The target is an abasic site processing protein from Pararobbsia, possibly a single domain of the full protein. Its site consists mostly of loops, bordered by helix and strand residues, and mixes charged and hydrophobic side chains. All structures and outcomes below are computed predictions, and none has been tested experimentally.

Target sequence: MCGRIAQYRDARDYARAIGFASPVLMFDPADRRPGFNLAPGAHPLVMFPDQTIRTIRWGYRPAWATRQHLPQAINARSDSAAASGYFRELWRYGRVIVPADGWYEWRTESTVAQPYYIYRHSRFPMLLAGLSSVRDALEHQPGDGCVIVTVARSGGLVDVHAHRPLVFDDDTARRWLDTSLGAAELNVLALQASSERNDLAFHRVSQDVNRVAHDEAGLIETID

The starting binder is a 115-residue nanobody: QVQLQESGGGLVQAGGSLRLSCAVSGILVSKARLYWYRQAPGKQRELVAIITPNGKTYYADSAKGRFTISRDNTKNTVYLQMDNLKPEDTAVYYCNAWVGYDQYWGQGTQVTVSS

Predicted structure:
């Protein structure tokens, strides 16, 4: 499970990372603050196929899932999303990119869950595969939001029981957003991307990150 | 069947103005998100402007202050007023609509801005 990300750059930095020639921001930039500790229920920036960047709630619960008392989803597994009752429609029609500067994993060290910050060695932003139920022409409905796609066959970088986000390079991210891709092409793209090695680094961070209300730049700093 | 047809393109000198029109049939412009995109030869198609069903407008940085998207619900038509045109605005301009998960494209209209 990927349940905590950092997203602290300007929206236009993420647009450059994916190669949006002319991004349109569908939020007031003055209302956005850098996020060093985003959890489910937050409203990260999300990049859409139409070249817009929007603030979208992290979490998704369709009305039928609510009626069946099923939980909110925050992730979708890359090997099952296409057939999932939660995600098959979003896999086909709701593909988005969630930009992130890094994510967190916790590894048990003796009796303590030690948080680690995972990021690109280059420090460039990551382009995480996402799915969203947000529709362009309709009012948002209760339970609308987004989920982060995770790699099905791998654990996390520091926690073998975690599932790491599916990270794309810029070209693959643009193909993920291509609304003309068929189901077979999507499956090949997700499988190929899930087997690719990313240039990822990690270090220990303060347990202050455990409190979701903490949201300050110092959270991503290594502890010595 | 949804159809979009652009018109109003042409040749204009730098600093000039043009108004593009997009006649829409098969859907109501008041109930769709409408877009203008443009594409210069050899370049990626880029977003220019958006008008939402509730009438809110959004612009790319290159268009802000110079371009205005609007609509006429009685004529079921979307417009792009382009002022203070620059040679870098030279492109084919496309009208586009999203309704739910479906999108629809016009065939485009050429805008050429000479220095």
């Amino acid at each position: 499970m990927c349940g905590r990300i950092a997203q602290y750059r300007d929206a236009r930095d993420y647009a450059r990372a994916i190669g949006f020639a002319s991004p349109v921001l569908m939020f007031d930039p003055a209302d956005r603050r850098p996020g060093f500790n985003l959890a489910p229920g937050a409203h990260p920036l999300v990049m859409f196929p139409d070249q817009t960047i929007r603030t979208i709630r992290w979490g998704y619960r369709p009305a039928w899932a609510t009626r069946q008392h099923l939980p909110q989803a925050i992730n979708a597994r890359s090997d099952s999303a296409a057939a999932s009752g939660y995600f098959r429609e979003l896999w086909r029609y709701g593909r988005v990119i969630v930009p992130a500067d890094g994510w967190y994993e916790w590894r048990t060290e003796s009796t303590v869950a030690q948080p680690y910050y995972i990021y690109r060695h280059s420090r460039f932003p990551m382009l995480l595969a996402g799915l969203s139920s947000v529709r362009d022409a309709l009012e948002h409905q209760p339970g609308d939001g987004c989920v982060i796609v995770t790699v099905a066959r791998s654990g996390g970088l520091v926690d073998v029981h975690a599932h790491r986000p599916l990270v794309f390079d810029d070209d693959t991210a643009r193909r993920w957003l291509d609304t003309s891709l068929g189901a077979a092409e999507l499956n090949v793209l997700a499988l190929q991307a899930s087997s690719e090695r990313n240039d990822l680094a990690f270090h220990r961070v303060s347990q202050d990150v455990n409190r979701v209300a903490h949201d300050e730049a110092g959270l991503i700093e290594t502890i010595d | 069947q949804v159809q979009l047809q652009e018109s109003g393109g042409g040749l204009v000198q730098a600093g000039g103005s043009l108004r593009l029109s997009c006649a829409v049939s098969g859907i109501l412009v008041s109930k769709a998100r409408l877009y203008w995109y443009r594409q210069a030869p050899g370049k990626q198609r880029e977003l220019v402007a958006i008008i939402t069903p509730n009438g809110k407008t959004y612009y790319a940085d290159s268009a802000k202050g110079r371009f205005t998207i609007s609509r006429d619900n009685t004529k079921n038509t979307v417009y792009l007023q382009m002022d203070n045109l620059k040679p870098e605005d030279t492109a084919v301009y496309y009208c586009n609509a999203w309704v739910g998960y479906d999108q629809y494209w016009g065939q485009g209209t050429q805008v050429t801005v000479s220095s």

Numbering runs sequentially along each chain and follows no antibody scheme. Swaps are always in the binder. Each variant is built on and compared with the current lead, initially the starting nanobody.

Y35L+P53H+Y59S+W98N alters all three CDRs. Binder Tyr35 hydrogen-bonds to target Asp50, and Trp98 lies against target Asp136 and Thr179, while Pro53 and Tyr59 only graze target Ala137 and Val24, respectively. Predicted affinity is far lower, and the lead stands. No reliable binding mode emerges. Losing a hydrogen bond and a broad aromatic surface together could account for this.

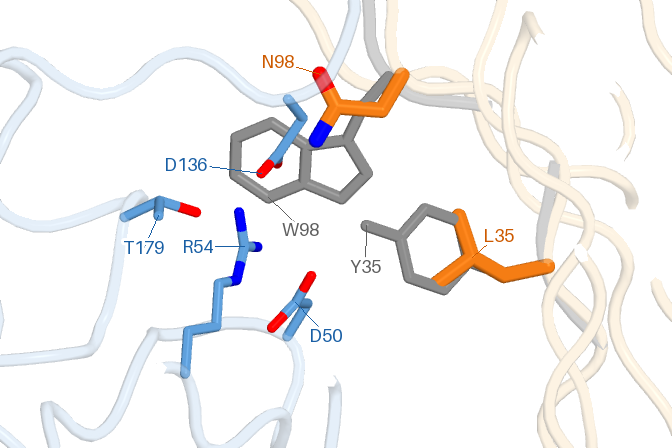
W98N and Y35L, overlaid on the earlier pose, near target Asp50, Asp136 and Thr179, with old side chains gray, new ones orange and target residues blue. Throughout, dashed lines are the polar contacts of just the one model drawn; some don't hold up in repeat predictions, and the text doesn't count them.

In I50H+Y59W+V99W+Q103T, binder Ile50 starts out against target Val24, and Gln103 hydrogen-bonds to target Thr179. Tyr59 and Val99 brush target Val24 and Ala137. The set is predicted to diminish binding greatly and is dropped. The complex has no dependable pose, perhaps because the tryptophans crowd the interface or histidine suits a hydrophobic neighbor poorly.

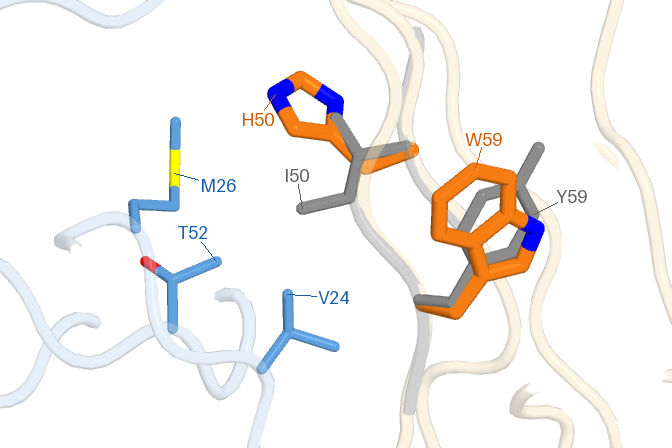
I50H and Y59W, overlaid on the earlier pose, beside target Val24 and Met26.

Y35R replaces the CDR1 tyrosine that rests on and hydrogen-bonds to target Asp50. The variant is predicted to bind much worse and is discarded. It cannot be placed on the target with confidence. Arginine complements aspartate in principle, but its bulky charged tip may be hard to accommodate near binder Arg33 and target Arg54.

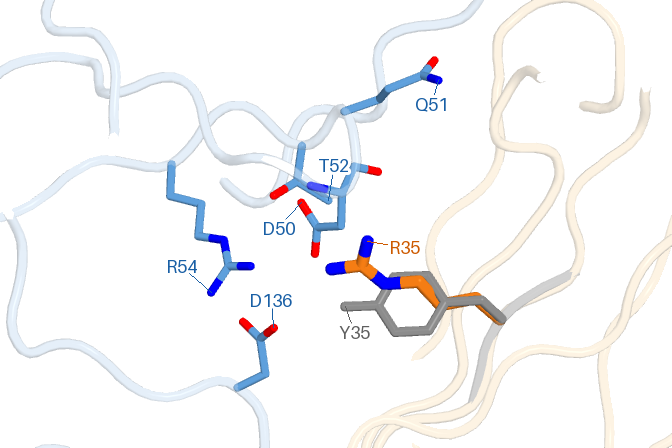
Y35R, overlaid on the earlier pose, with target Asp50, Arg54 and Asp136.

I50V+Y101E shortens the binder residue against target Val24 and replaces the CDR3 tyrosine lying on target Glu89, Tyr93 and Arg135. Together the swaps are predicted to impair binding severely, so neither is kept. The pose becomes uncertain. Glutamate removes a ring and may repel target Glu89, although the valine could also contribute.

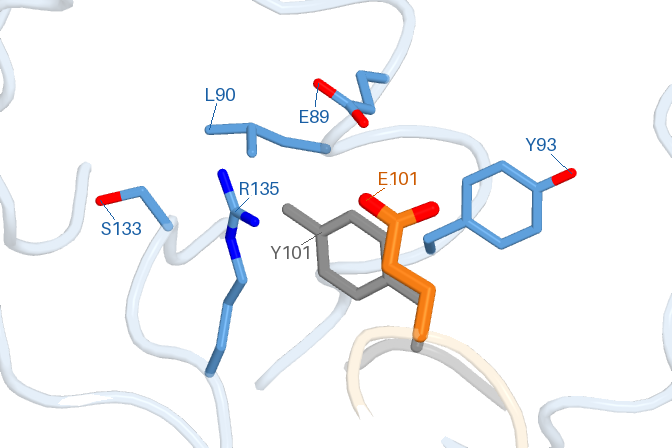
Y101E, overlaid on the earlier pose, among target Glu89, Tyr93 and Arg135.

Y101H changes only that tyrosine, with its contacts to target Glu89, Tyr93 and Arg135. The swap is predicted to boost binding, and this variant becomes the current lead. Binder His101 retains just the packing against target Tyr93. The reduced contact does not explain the gain, though a smaller polar ring may sit more easily between charged neighbors.

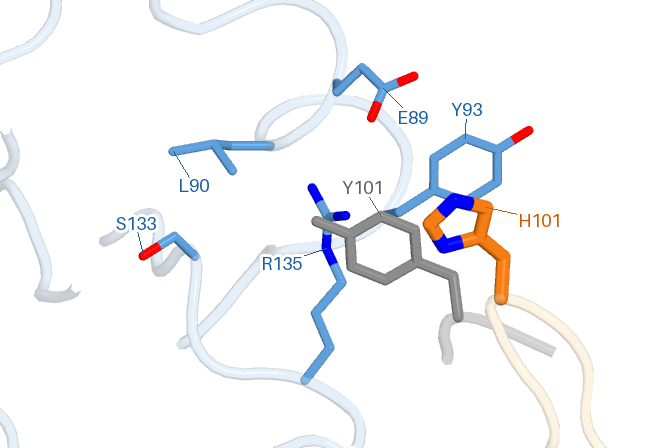
Y101H with target Glu89, Tyr93 and Arg135.

Y35N+I50V+Y58I+G100E changes binder Tyr35 at target Asp50, Ile50 at target Val24, and Tyr58, which covers target Val24 and Met26. It also replaces Gly100, whose backbone hydrogen-bonds to target Asp136. Predicted affinity is much lower, and the set is abandoned. No credible pose remains. Plausibly, the smaller side chains leave gaps while glutamate brings like charge toward target Asp136.

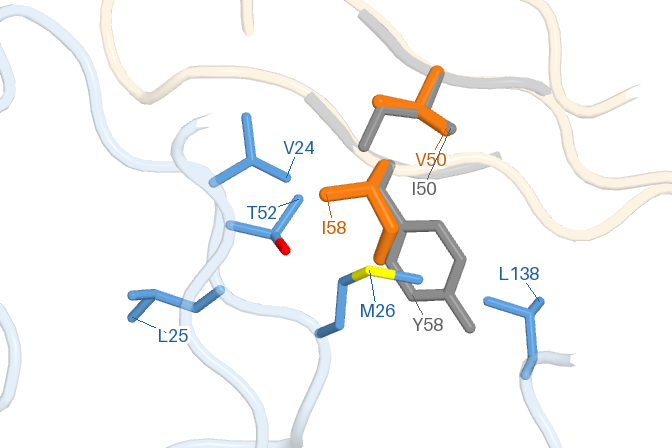
Y58I and I50V, overlaid on the earlier pose, near target Val24 and Met26.

In R33M+N54L+Y58H+G100S, the outgoing binder Arg33 lies against target Asp136 and hydrogen-bonds to the target Arg135 backbone, but also sits near the like-charged target Arg54. Binder Asn54 grazes target Leu138, Tyr58 covers target Val24 and Met26, and the Gly100 backbone bonds to target Asp136. This combination is predicted to be very harmful and is not retained. Without a trustworthy pose, the loss cannot be traced to any one swap.

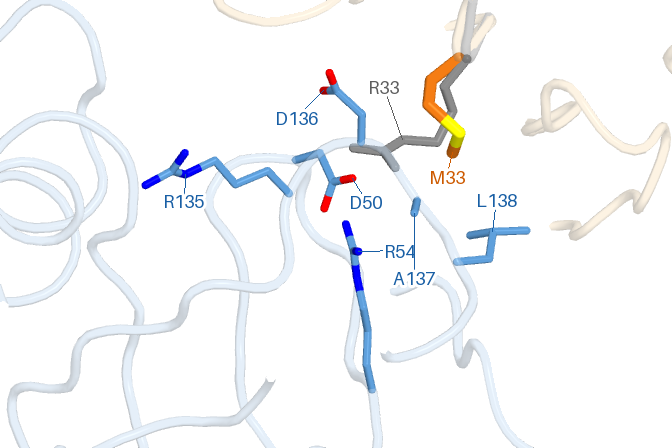
R33M, overlaid on the earlier pose, with target Arg54, Arg135 and Asp136.

L28T+R33G+N54R+V99P removes the same arginine from beside target Arg54, Arg135 and Asp136. Binder Leu28 has no lasting contact, while Asn54 and Val99 lightly touch target Leu138 and Asp136. The variant is predicted to bind better and takes over as the current lead.

The new binder Arg54 forms a salt bridge with target Glu139. Gly33 skims target residues 136 to 138, Pro99 still just reaches target Asp136, and Thr28 stays clear of the target. Elsewhere, binder Ile50 gains contact with target Met26, Pro53 with target Ala137, and Trp98 with target Pro49. The new charge pair and relief of repulsion at position 33 may both help, but their effects are not separated.

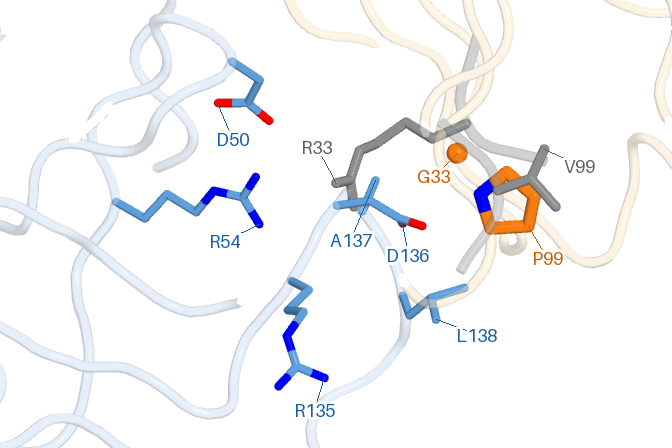
R33G and V99P beside target Arg54 and the loop from Arg135 to Leu138.

K31R+G33R+Y58F+H101Y changes binder Lys31 and Gly33, both in light contact with the loop around target Leu138, and Tyr58, now resting on target Met26. It also replaces His101, which in this lead hydrogen-bonds to target Glu89 and lies against target Tyr93. These swaps are predicted to impair binding greatly, leaving the lead unchanged.

Binder Arg31 makes no stable contact, Phe58 covers target Val24 and Met26, and Tyr101 meets target Tyr93 and Arg135. Arg33 regains its contacts with target Arg135 and Asp136 but again approaches target Arg54, and binder Thr52 loses target Ala137. Renewed repulsion and displacement of the loop are possible causes.

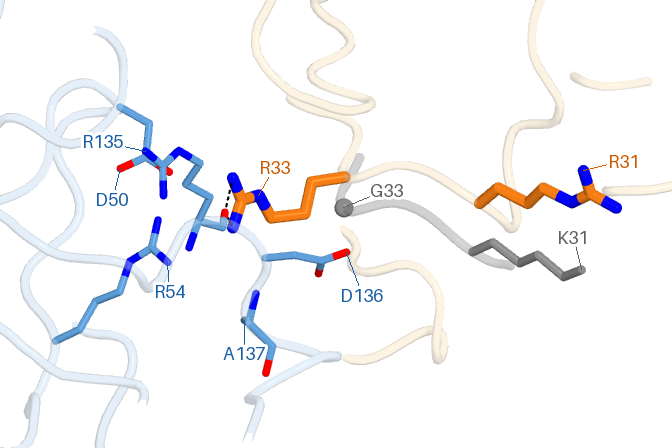
G33R and K31R with target Arg54, Arg135, Asp136 and Ala137.

Y58W enlarges the CDR2 ring that rests on target Met26. Predicted affinity is far lower, and tyrosine stays. The variant finds no convincing pose, which suggests that the larger indole does not fit against this loop.

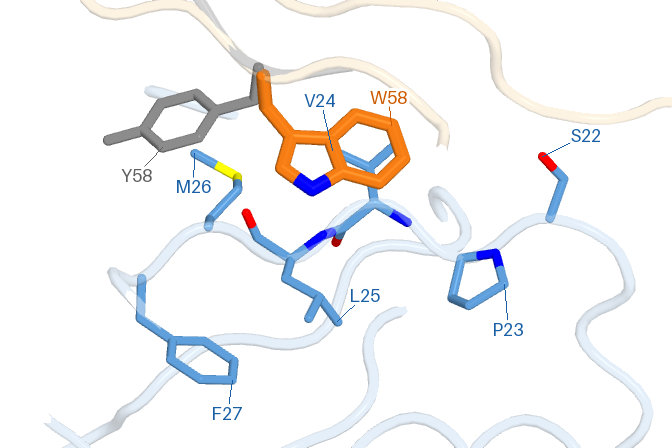
Y58W, overlaid on the earlier pose, along target Ser22 to Phe27.

H101Y, on its own, replaces the histidine that bonds to target Glu89 and contacts target Tyr93. The reversion is predicted to diminish binding and is rejected. Binder Tyr101 keeps both interactions and adds packing against target Glu89 and Arg135. The contacts again do not explain the preference, but histidine is favored in both backgrounds.

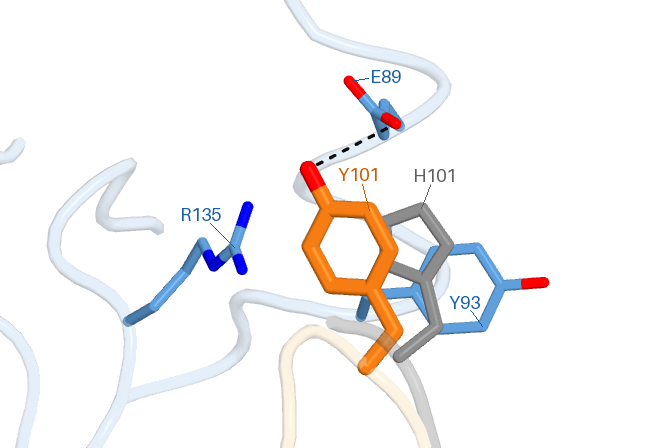
H101Y with target Glu89, Tyr93 and Arg135.

Y35W+Y58N replaces the binder tyrosines that engage target Asp50 and Met26. The pair is predicted to be very harmful and is set aside. The nanobody shifts position, and neither new residue holds a contact. Binder Glu46 also loses target Ser22, while Thr52 and Pro53 lose target Ala137. Changing both anchors probably leaves too little to hold the original orientation.

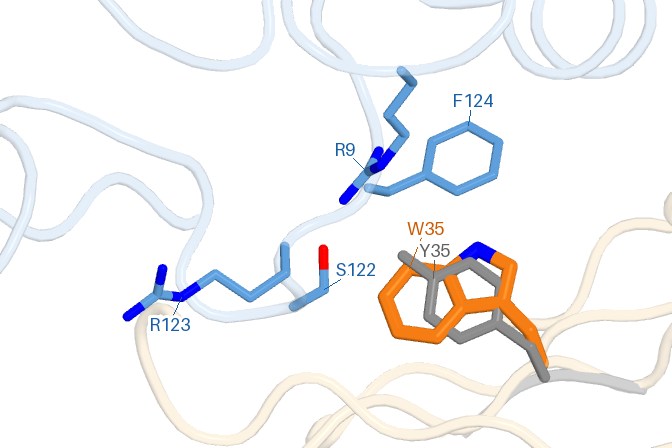
Y35W, with the old binder overlaid on the new pose, near target Arg9, Ser122, Arg123 and Phe124.

G100A adds a methyl group to a CDR3 residue that now only brushes target Arg135. The swap is predicted to be harmless but of no clear benefit, so glycine is retained. Binder Ala100 lightly touches target Asp136, consistent with a peripheral position that has room for a small side chain.

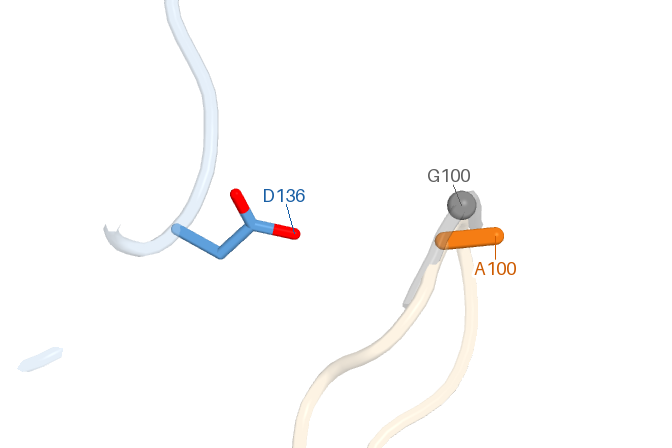
G100A beside target Asp136.

T52R+Y58K puts positive charges where binder Thr52 meets target Ala137 and Tyr58 meets target Met26. The variant is predicted to bind far worse and is not pursued. Its placement is unreliable. Both target partners are nonpolar and would likely offer little compensation for burying a charge.

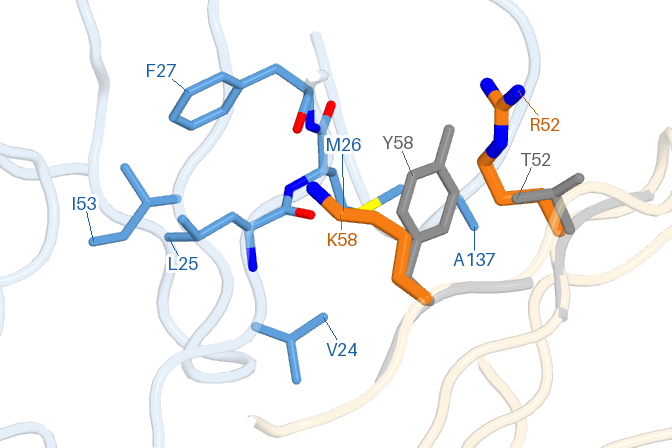
Y58K and T52R, overlaid on the earlier pose, near target Val24, Met26 and Ala137.

I50W+Y58W enlarges two binder residues that share target Met26. This is predicted to diminish binding sharply, and the lead holds. No well-defined complex results. Crowding is plausible, but Y58W alone has a similar outcome, so little can be inferred about Trp50.

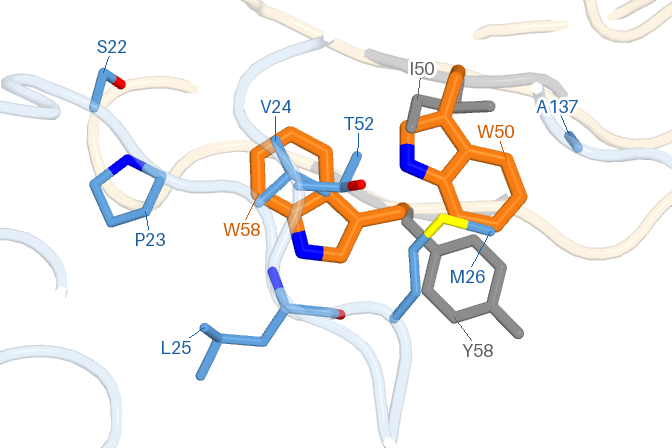
I50W and Y58W, overlaid on the earlier pose, beside target Val24 and Met26.

Y35K+Y58F replaces the tyrosine bonded to target Asp50 and removes the hydroxyl from the ring on target Met26. The pair is predicted to improve binding and becomes the current lead.

Binder Lys35 rests against target Asp50 and forms salt bridges with both it and target Asp136. Phe58 keeps the Met26 contact, and His101 gains a hydrogen bond to target Arg135. The salt bridges are an attractive explanation, although neither swap is tested alone. The contrast with Y35R may reflect lysine's smaller tip, or the space and reduced positive charge left by removing binder Arg33.

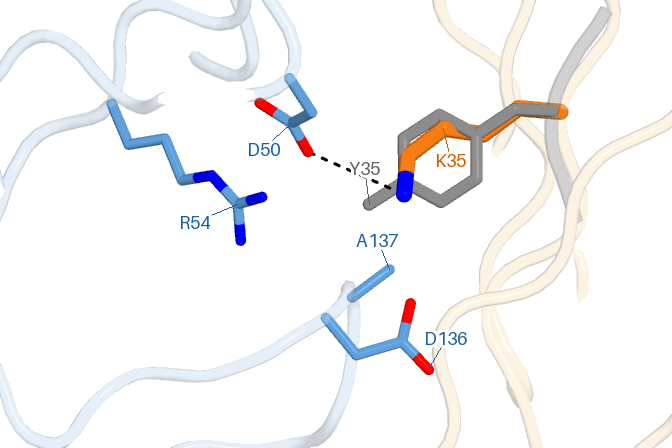
Y35K with target Asp50, Arg54 and Asp136.

F58L exchanges the ring on target Met26 for a branched aliphatic side chain. Predicted affinity is much lower, so phenylalanine remains. Binder Leu58 still reaches target Met26, but Gly33 loses its backbone hydrogen bond to target Asp136, Glu46 loses target Ser22, and Pro53 loses target Ala137. The flat ring seems to help seat the whole nanobody in a way that leucine cannot.

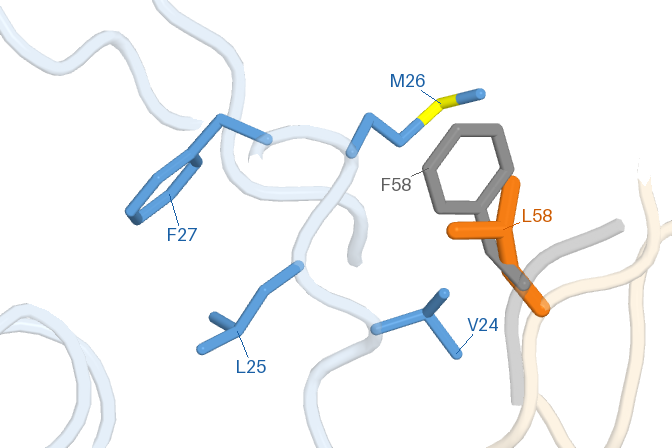
F58L beside target Val24, Leu25, Met26 and Phe27.

The best design overall carries L28T+R33G+Y35K+N54R+Y58F+V99P+Y101H. It has a confidently modelled interface and is predicted to bind far better than the starting nanobody.

Final sequence: QVQLQESGGGLVQAGGSLRLSCAVSGITVSKAGLKWYRQAPGKQRELVAIITPRGKTFYADSAKGRFTISRDNTKNTVYLQMDNLKPEDTAVYYCNAWPGHDQYWGQGTQVTVSS

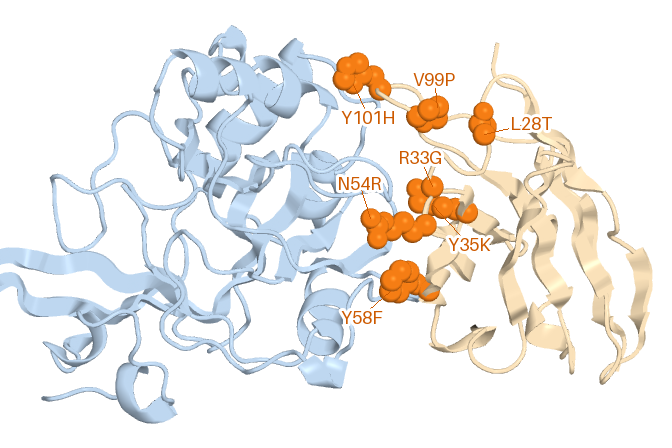
The final complex, with the target pale blue, the binder pale orange and side chains that differ from the start shown as orange spheres.

The predictions favor a binder that places positive charge at the target's acidic residues: Lys35 between target Asp50 and Asp136, and Arg54 at target Glu139. They accompany glycine at binder position 33, whose backbone bonds to target Asp136 without bringing a charge near target Arg54. These features arrive in combinations, so their individual contributions remain uncertain.

Single swaps give firmer evidence at binder positions 58 and 101. The first favors a six-membered aromatic ring, phenylalanine or tyrosine, lying with Ile50 on target Met26. The second favors histidine over tyrosine among target Glu89, Tyr93 and Arg135. Unchanged binder residues complete the interface: Thr52 and Pro53 on target Ala137, Trp98 on target Pro49, Asp50 and Thr179, and a framework in which Tyr37, Arg45 and Leu47 engage target Asp50 and Gln51 and Asp61 pairs with target Arg12.

The predictions argue against tryptophan or leucine at binder position 58, and against arginine at 35, at least while Arg33 is present. More tentatively, they disfavor charges facing target Met26 and Ala137, acidic side chains near target Glu89 or Asp136, and restoring arginine at binder position 33.